# Antibody substitutions against a mycobacterial STAS domain protein

Target, a STAS domain-containing protein from Mycobacteriaceae: MSQNRPDEGDGDDVETSDPPEGWYVEHYSVGHLVVVAVNGEVDALTAPRLTTAIREARAAAPEAGLIVDLPRVEFLASAGVTALLATRNQVPPSTPFGVVAGGSARRSMSVLGLDSVIALYRTVDEALTDTADG

Starting antibody Fv: VH: EVQLVESGGGLVQPGGSLRLSCAASGFDVEEYFIHWVRQAPGKGLEWVARILGLFGLIRYADSVKGRFTISADTSKNTAYLQMNSLRAEDTAVYYCSRSRWEKFRGFDVWGQGTLVTVSS VL: DIQMTQSPSSLSASVGDRVTITCRASQDIDDEVAWYQQKPGKAPKLLIYSASTLQSGVPSRFSGSRSGTDFTLTISSLQPEDFATYYCQQEYGAYFTFGQGTKVEIK

Predicted starting complex, target first:
């Protein structure tokens, strides 16, 4: 007789850690930009999915500027900061890269100092206008 | 116990250089904002610079930009302020302090300060 | 650039008095204000953060409040050890701006 505290991977179907219900990421083009939009928070669970979506969006539109749209993020967790900084390092300096977020999230990112390396916008339209000539 | 200890202050001539150290104990220096705050004799507090080592995020006050460099060494659990092109108005007690980065709750730990005097 | 205008620059009070120090921010900064006490020859000590939250180990005679862009530090019953200079600080913007300080002298 054996007793185990079985983990959830005992060999049937693979148990996966799904993102929170209603969480998703998508990408689409708007003018000269590709927008990666997240519905939900960016944390250790969801940041890998954001990173994958960014890679896919850039592959689909390699000459486009990149916008990460975070409409539901109030505070950017450590995993989110890491994902954005890794993206900054991968995007050439000549390619526009910015984040669209609500006022609370933009302020948090500005105090953190992210605005010195990543542009912050209130709306996608603002980003379109700011990057149109560059 | 959580502590910060400054060192490296002294007398230096205008145009000279000095390196201040801020040794941390009881916490990992890279996981907090580490700030330098100075206070000229008889004057108020002036924020100078800060670093978040975890992400390499740095900011300077306009009064020191281009002359001062903040850094951190995780292997020594120490932050540094390299001060170049020093001027008489840089004469002050220099404090290091820390704050939380995920939610700012003031500068909760301060060192004792180290005096920098810039005089001919 | 966010400026913090502190008043008064100094005051004299007796032990037991209620003391009020005001700090005005040059723009809306939410409740992102901290208050510090500094005694001569010593480093500043955090008293209050987030405008009204008392730091651990700080006596309950200290309190903070906010009305719009006006922030107030109150000492409900001044003690001899409260003789010090007090600073407000904003934590909202990119530069952690301090007020110019208020020196509290005991009569």
């Amino acid at each position: 007789m054996s007793q185990n505290r079985p983990d959830e991977g005992d060999g049937d179907d693979v148990e996966t850690s799904d993102p929170p219900e209603g969480w998703y990421v998508e990408h689409y083009s708007v003018g000269h930009l590709v927008v990666v939009a997240v519905n939900g928070e960016v944390d250790a669970l969801t940041a890998p999915r954001l990173t994958t979506a960014i890679r896919e969006a850039r592959a689909a539109a390699p000459e486009a500027g990149l916008i990460v749209d975070l409409p539901r993020v109030e505070f950017l967790a450590s995993a989110g900061v890491t994902a954005l900084l890794a993206t900054r390092n991968q995007v050439p300096p000549s390619t526009p890269f910015g984040v669209v977020a609500g006022g609370s999230a933009r302020r948090s990112m500005s105090v953190l100092g992210l605005d010195s390396v990543i542009a912050l916008y209130r709306t996608v339209d603002e980003a379109l206008t700011d990057t149109a000539d560059g | 116990e959580v502590q910060l200890v400054e060192s490296g202050g002294g007398l230096v001539q205008p145009g000279g250089s000095l390196r201040l150290s801020c040794a941390a104990s009881g916490f990992d220096v890279e996981e907090y904002f580490i700030h330098w705050v100075r206070q000229a004799p008889g004057k108020g507090l002036e924020w100078v610079a800060r670093i978040l080592g975890l992400f390499g995020l740095i900011r300077y006050a306009d009064s020191v930009k281009g002359r001062f460099t903040i850094s951190a060494d995780t292997s020594k659990n120490t932050a540094y302020l390299q001060m170049n092109s020093l001027r008489a108005e840089d004469t002050a007690v220099y404090y290091c302090s820390r704050s939380r980065w995920e939610k700012f709750r003031g500068f909760d730990v301060w060192g004792q300060g180290t005096l920098v005097t810039v005089s001919s | 650039d966010i400026q913090m205008t502190q008043s008064p620059s100094s005051l004299s009070a007796s032990v037991g008095d209620r003391v009020t120090i005001t700090c005005r921010a040059s723009q809306d900064i939410d409740d992102e204000v901290a208050w510090y006490q500094q005694k001569p020859g010593k480093a500043p000590k955090l008293l209050i953060y987030s405008a009204s939250t008392l730091q651990s180990g700080v006596p309950s005679r200290f309190s903070g409040s906010r009305s719009g862009t006006d922030f107030t530090l109150t000492i409900s019953s001044l003690q001899p050890e409260d003789f010090a200079t007090y600073y407000c600080q904003q934590e909202y913007g990119a530069y952690f701006t301090f007020g110019q300080g208020t020196k509290v002298e005991i009569k």

The site combines helical residues, including S78, V81, L85, R107, V111 and L112, with loop residues such as F75, L76 and G113. Binder residues carry HC (heavy chain) or LC (light chain) and are numbered sequentially along each chain; unlabelled residues belong to the target. All structures and outcomes are computed, and none has been confirmed by experiment. Each mutant is compared with the parent, the best design up to that point.

## The LC loops and HC CDR3

Problem: Is LC D30A something I'd regret ordering, binding-wise?

Solution: Probably; predicted binding gets worse, and the parent stays. LC D30, in CDR1, has no steady target contact, and the alanine mutant has no reliably modelled pose, so contacts cannot explain the loss. Negative charge near R107 may help even without a direct bond.

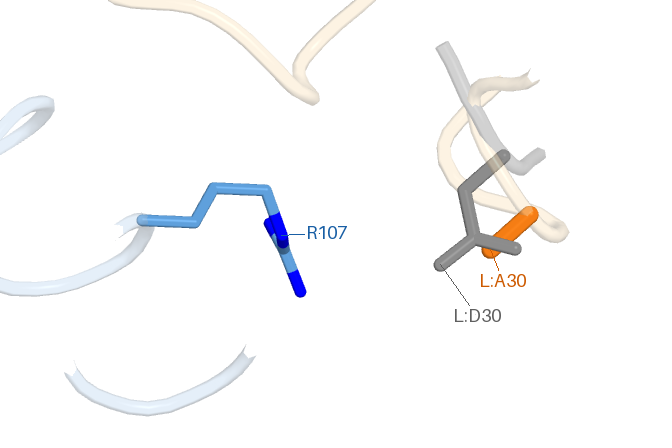
LC D30A beside R107, with the old side chain gray, the new one orange and target residues blue. Here and below, any dashes link polar atoms that lie close in one sampled model; only those that persist from model to model count as bonds in the text.

Problem: Is the pair HC E102Q and HC F104L affinity-enhancing, affinity-reducing or affinity-neutral?

Solution: It is predicted to be affinity-enhancing, and both substitutions carry forward. In CDR3, HC E102 only grazes S78, whereas glutamine hydrogen-bonds to the L76 backbone and, through its own backbone, to S108. HC L104 rests against V111 as the phenylalanine does. Elsewhere, HC K103 meets F75, and HC R59 trades its D115 salt bridge for a hydrogen bond to the G113 backbone. A neutral amide can donate a hydrogen bond where a carboxylate cannot, which may help, though neither substitution is tested alone.

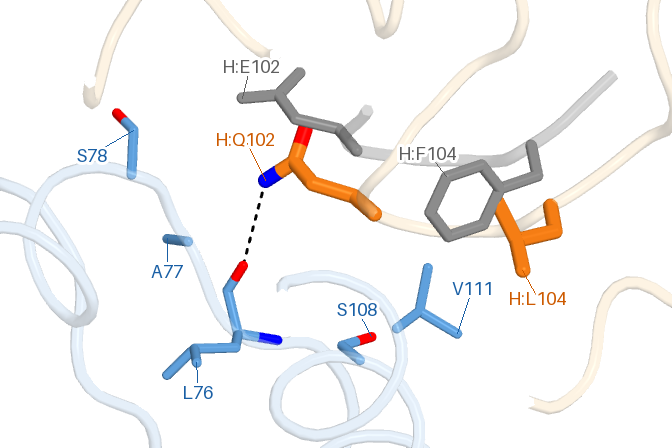
HC E102Q and HC F104L with L76, A77, S78, S108 and V111.

Problem: Where does the mutant with LC D30E and LC G93S stand relative to the parent?

Solution: Ahead in predicted binding, so it becomes the parent. LC D30 just brushes R107, while glutamate, one carbon longer, forms a salt bridge with it. LC position 93, in CDR3, skims V111 as either glycine or serine. The extra reach is a plausible cause, but the pair shares the credit.

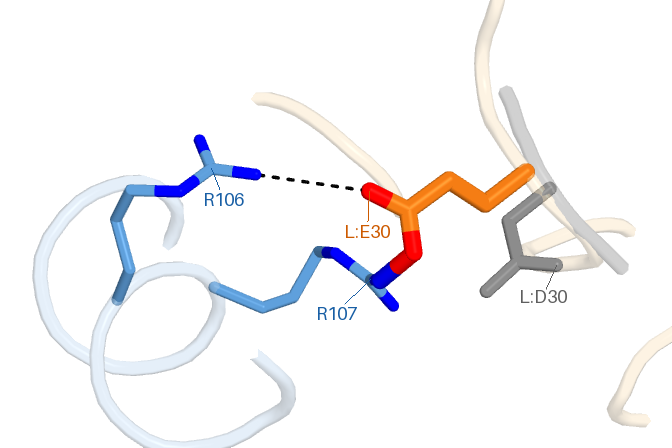
LC D30E with R106 and R107.

Problem: Compared with the parent, do LC S93E and LC A94S improve binding?

Solution: No, predicted binding declines, and neither is kept. Glutamate at LC 93 loses serine's light touch on V111 and finds no steady partner. LC A94 lies loosely by S110, V111 and G113, whereas serine presses against V111 and hydrogen-bonds to its backbone. An unpaired charge near this nonpolar residue may cost more than the new bond returns.

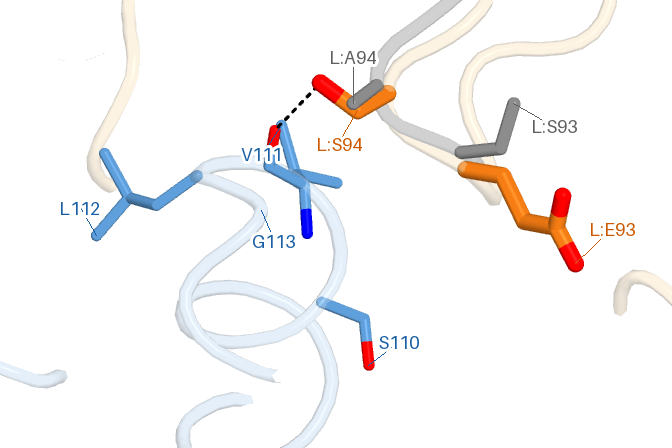
LC S93E and LC A94S with S110, V111, L112 and G113.

Problem: Would I regret ordering HC F55L with HC Q102V?

Solution: Probably; binding is predicted to worsen, so the parent stands. HC F55, in CDR2, covers S78, V81 and L85; the smaller leucine keeps the first two but contacts L112 in place of L85. HC V102 leans on F75, and this position's backbone hydrogen bond to S108 disappears. New contacts from HC L54 to S78 and HC W101 to A77 apparently do not compensate. Either substitution could be responsible.

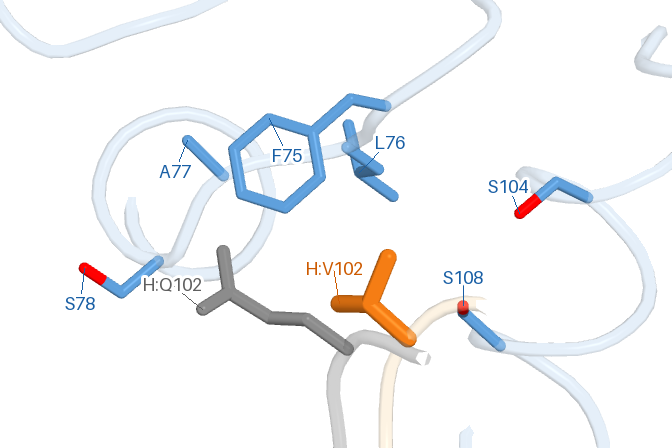
HC Q102V with F75, L76, A77, S78, S104 and S108.

Problem: How would you categorise the effect of LC E32A on affinity?

Solution: Affinity-enhancing in the prediction, and it joins the parent. LC E32, in CDR1, lies against R107 and forms a salt bridge, while alanine hardly reaches it. Meanwhile HC W101 gains contact with L76, and the LC Y92 backbone hydrogen-bonds to S110. With LC E30 available to pair with R107, this glutamate may be dispensable, and removing it may let the neighbouring loops settle.

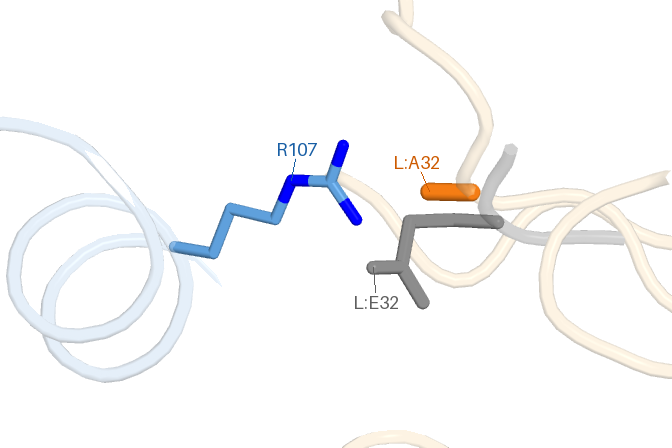
LC E32A with R107.

## HC loops around V111 and L112

Problem: Where does HC R50F stand against the parent in binding the target?

Solution: Far behind, by prediction, and it is discarded. HC R50, in CDR2, hydrogen-bonds to the backbone of V111 and L112. Phenylalanine has no side-chain donor and only grazes them, while HC F55 shifts from L85 to L112. Although these target side chains are hydrophobic, their backbone appears to need a polar partner.

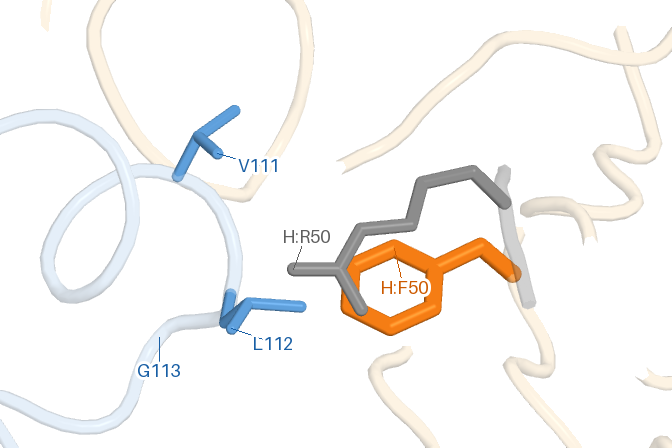
HC R50F with V111, L112 and G113.

Problem: Does combining HC R50Y with LC E30Q improve on the parent?

Solution: No, computed binding declines sharply, and the parent is retained. Tyrosine preserves the hydrogen bonds to the V111 and L112 backbone. LC Q30, being neutral, loses the glutamate's salt bridges to R106, R107 and R122. Hydrogen bonds from the HC W101, HC Q102 and LC Y92 backbones also go, though LC A94 gains one to S110. The lost salt bridges may explain the drop, or tyrosine may be a poor replacement for arginine's charge and shape; this mutant cannot separate the two.

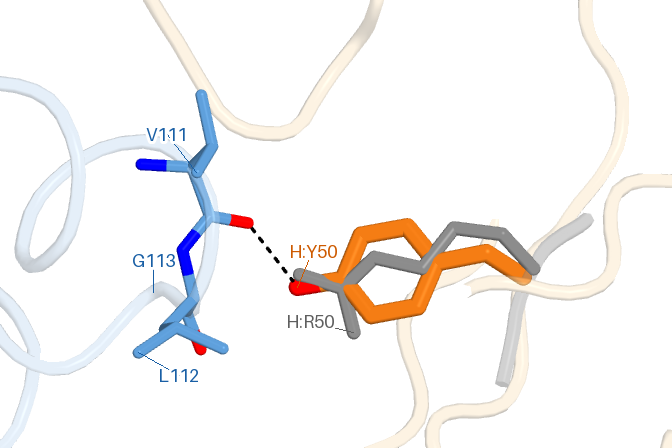
HC R50Y with V111, L112 and G113.

Problem: Is HC R50D with HC L52W an order I'd regret?

Solution: Very likely; predicted binding is far worse, and both are dropped. In the parent, HC R50 bonds to the V111 and L112 backbone, and its CDR2 neighbour HC L52 lightly touches L112. The mutant yields no trustworthy pose, so its contacts are unknown. Aspartate could repel backbone carbonyls, and tryptophan could crowd L112.

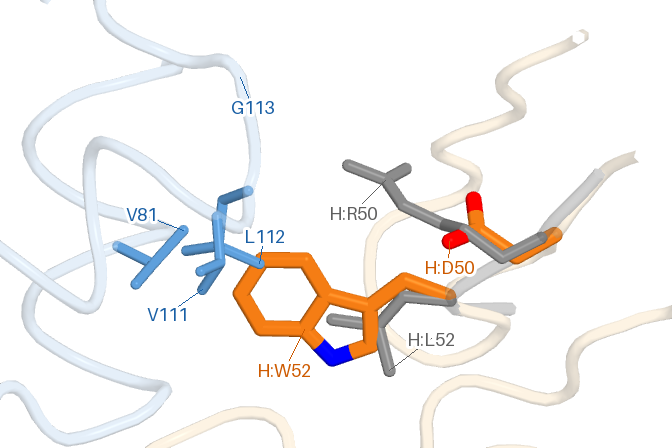
HC R50D and HC L52W laid onto the parent's pose, with V81, V111, L112 and G113.

Problem: Which affinity category fits HC L57Y together with HC Q102W?

Solution: Strongly affinity-reducing, as modelled, so the parent is unchanged. HC Y57, in CDR2, contacts L112 and L114 just as leucine does. HC W102 forfeits the glutamine's hydrogen bonds to L76, S104 and S108, and sits only loosely near F75. HC R50 loses its bond to L112, HC R59 its bond to S116, and HC F55 its contact with L85, although LC D28 gains a salt bridge to R122. The added bulk may unseat the binder, but the blame cannot be assigned to one ring.

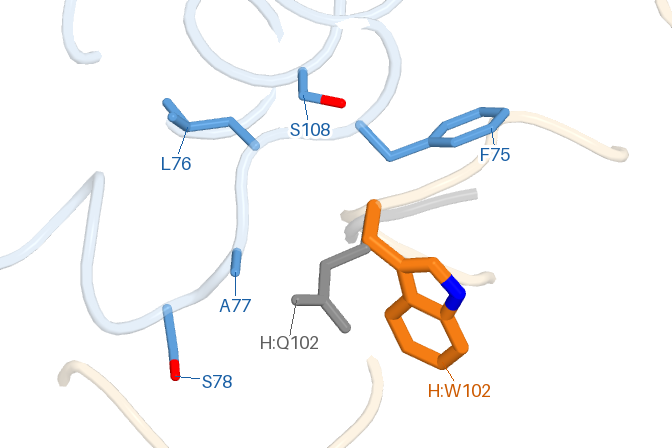
HC Q102W with F75, L76, A77, S78 and S108.

Problem: How does the mutant carrying HC F33L and HC R100N place against the parent?

Solution: It is predicted to bind better and becomes the new parent. HC F33, in CDR1, rests on V111 and L112, while leucine merely brushes L112. HC position 100, in CDR3, makes no steady target contact before or after. HC R50 and HC L52 now close against L112, and HC F55 reaches T82, though the HC Q102 backbone loses its bonds to S104 and S108. Removing the ring may make room for CDR2, but an indirect effect of HC N100 is also possible.

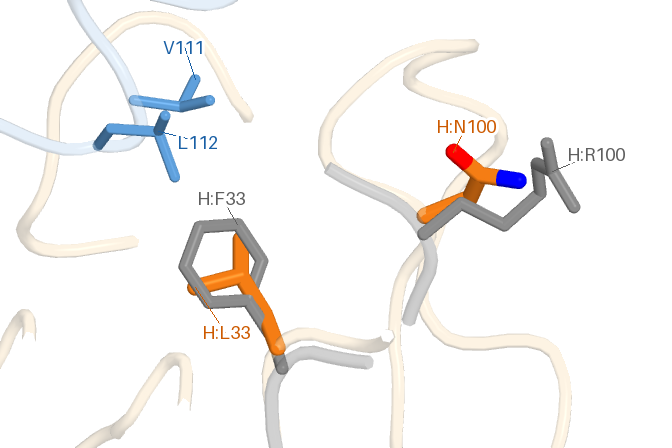
HC F33L and HC R100N with V111 and L112.

Problem: Does HC R50L bind the target better than the parent?

Solution: No, predicted binding falls steeply, and the arginine stays. HC R50 both hydrogen-bonds to the V111 and L112 backbone and lies against L112; leucine makes no steady contact. HC L52 also leaves L112, and HC F55 moves from T82 and L85 onto L112. As with phenylalanine, a nonpolar side chain seems unable to hold this arrangement together.

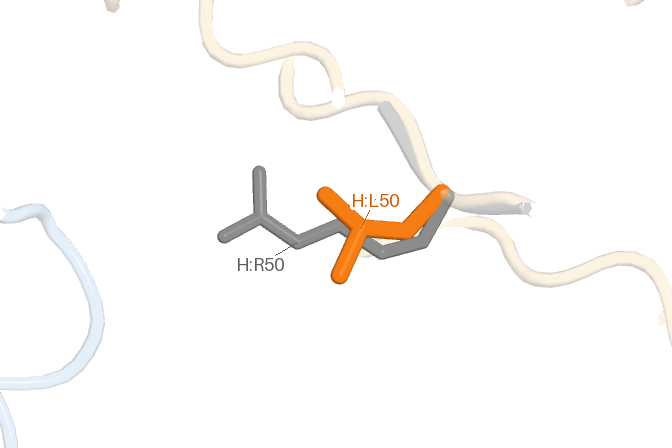
HC R50L, with the parent laid onto the mutant's pose and no target residue close enough to draw.

## LC CDR1 and HC CDR2

Problem: Might I regret ordering LC D31S with LC A32I?

Solution: Probably; binding is expected to weaken, and neither carries forward. LC D31 forms a salt bridge with R107, whereas serine has no steady contact. LC I32 presses against R107, which alanine only skims. Nonpolar contact may be a poor exchange for charge pairing, or bulk at LC 32 may itself be unwelcome, consistent with the result for LC E32A.

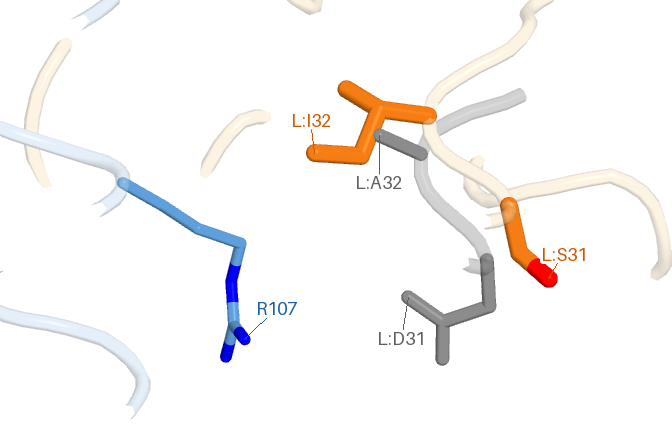
LC D31S and LC A32I with R107.

Problem: Are HC L52I and LC E30D together enhancing, reducing or neutral for affinity?

Solution: Roughly affinity-neutral in the model, so the parent stays. Isoleucine keeps leucine's contact with L112. The shorter LC D30 loses the salt bridges to R107 and R122, while HC F55 exchanges T82 for L112 and HC L57 leaves L114. The contacts do not explain why these losses cost so little. Negative charge at LC 30 may matter more than any particular salt bridge.

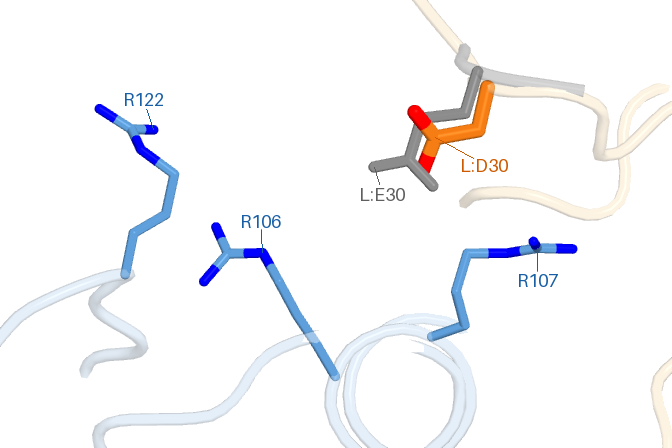
LC E30D with R106, R107 and R122.

Problem: Where does HC L54N stand relative to the parent?

Solution: About level in predicted binding, and it is not adopted. Leucine and asparagine at this CDR2 position both make only glancing contact with S78, which probably explains why the change in polarity matters little.

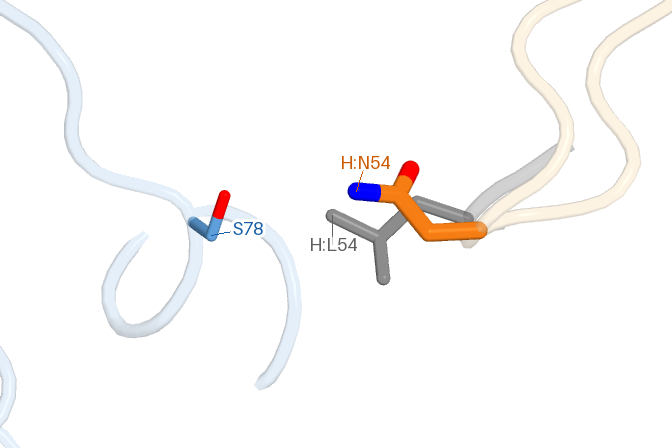
HC L54N with S78.

## What the target wants from a binder

The best design overall carries HC F33L, HC R100N, HC E102Q, HC F104L, LC D30E, LC E32A and LC G93S. It is predicted to bind far better than the start, with a confidently modelled interface.

Its sequence: VH: EVQLVESGGGLVQPGGSLRLSCAASGFDVEEYLIHWVRQAPGKGLEWVARILGLFGLIRYADSVKGRFTISADTSKNTAYLQMNSLRAEDTAVYYCSRSNWQKLRGFDVWGQGTLVTVSS VL: DIQMTQSPSSLSASVGDRVTITCRASQDIEDAVAWYQQKPGKAPKLLIYSASTLQSGVPSRFSGSRSGTDFTLTISSLQPEDFATYYCQQEYSAYFTFGQGTKVEIK

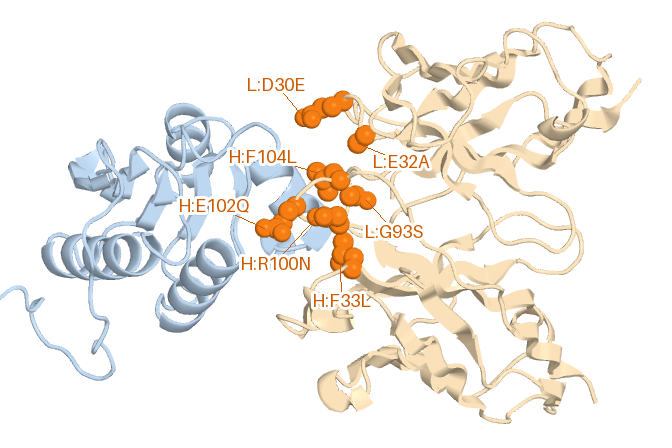
The final complex, with the target pale blue, the binder pale orange and side chains that differ from the start as orange spheres.

The predictions favor arginine at HC 50, bonding to the V111 and L112 backbone. Every mutant replacing it fares far worse, and phenylalanine and leucine do so on their own. Around it, they favor hydrophobic cover: HC L52 and HC L57 on L112, HC L104 and LC F96 on V111, HC F55 across S78, V81, T82 and L85, and HC W101 between L76, V81 and L112. HC Q102 and HC R59 add hydrogen bonds to the L76 and G113 backbone.

Facing R107 and R122, the predictions favor acidic side chains at LC 30 and LC 31, with a small alanine at LC 32. HC 54 tolerates either leucine or asparagine. They disfavor removing the charge at LC 30 and, on the weaker evidence of paired substitutions, neutralising LC 31, placing an acid at LC 93, shrinking HC F55 or putting a hydrophobic residue at HC 102.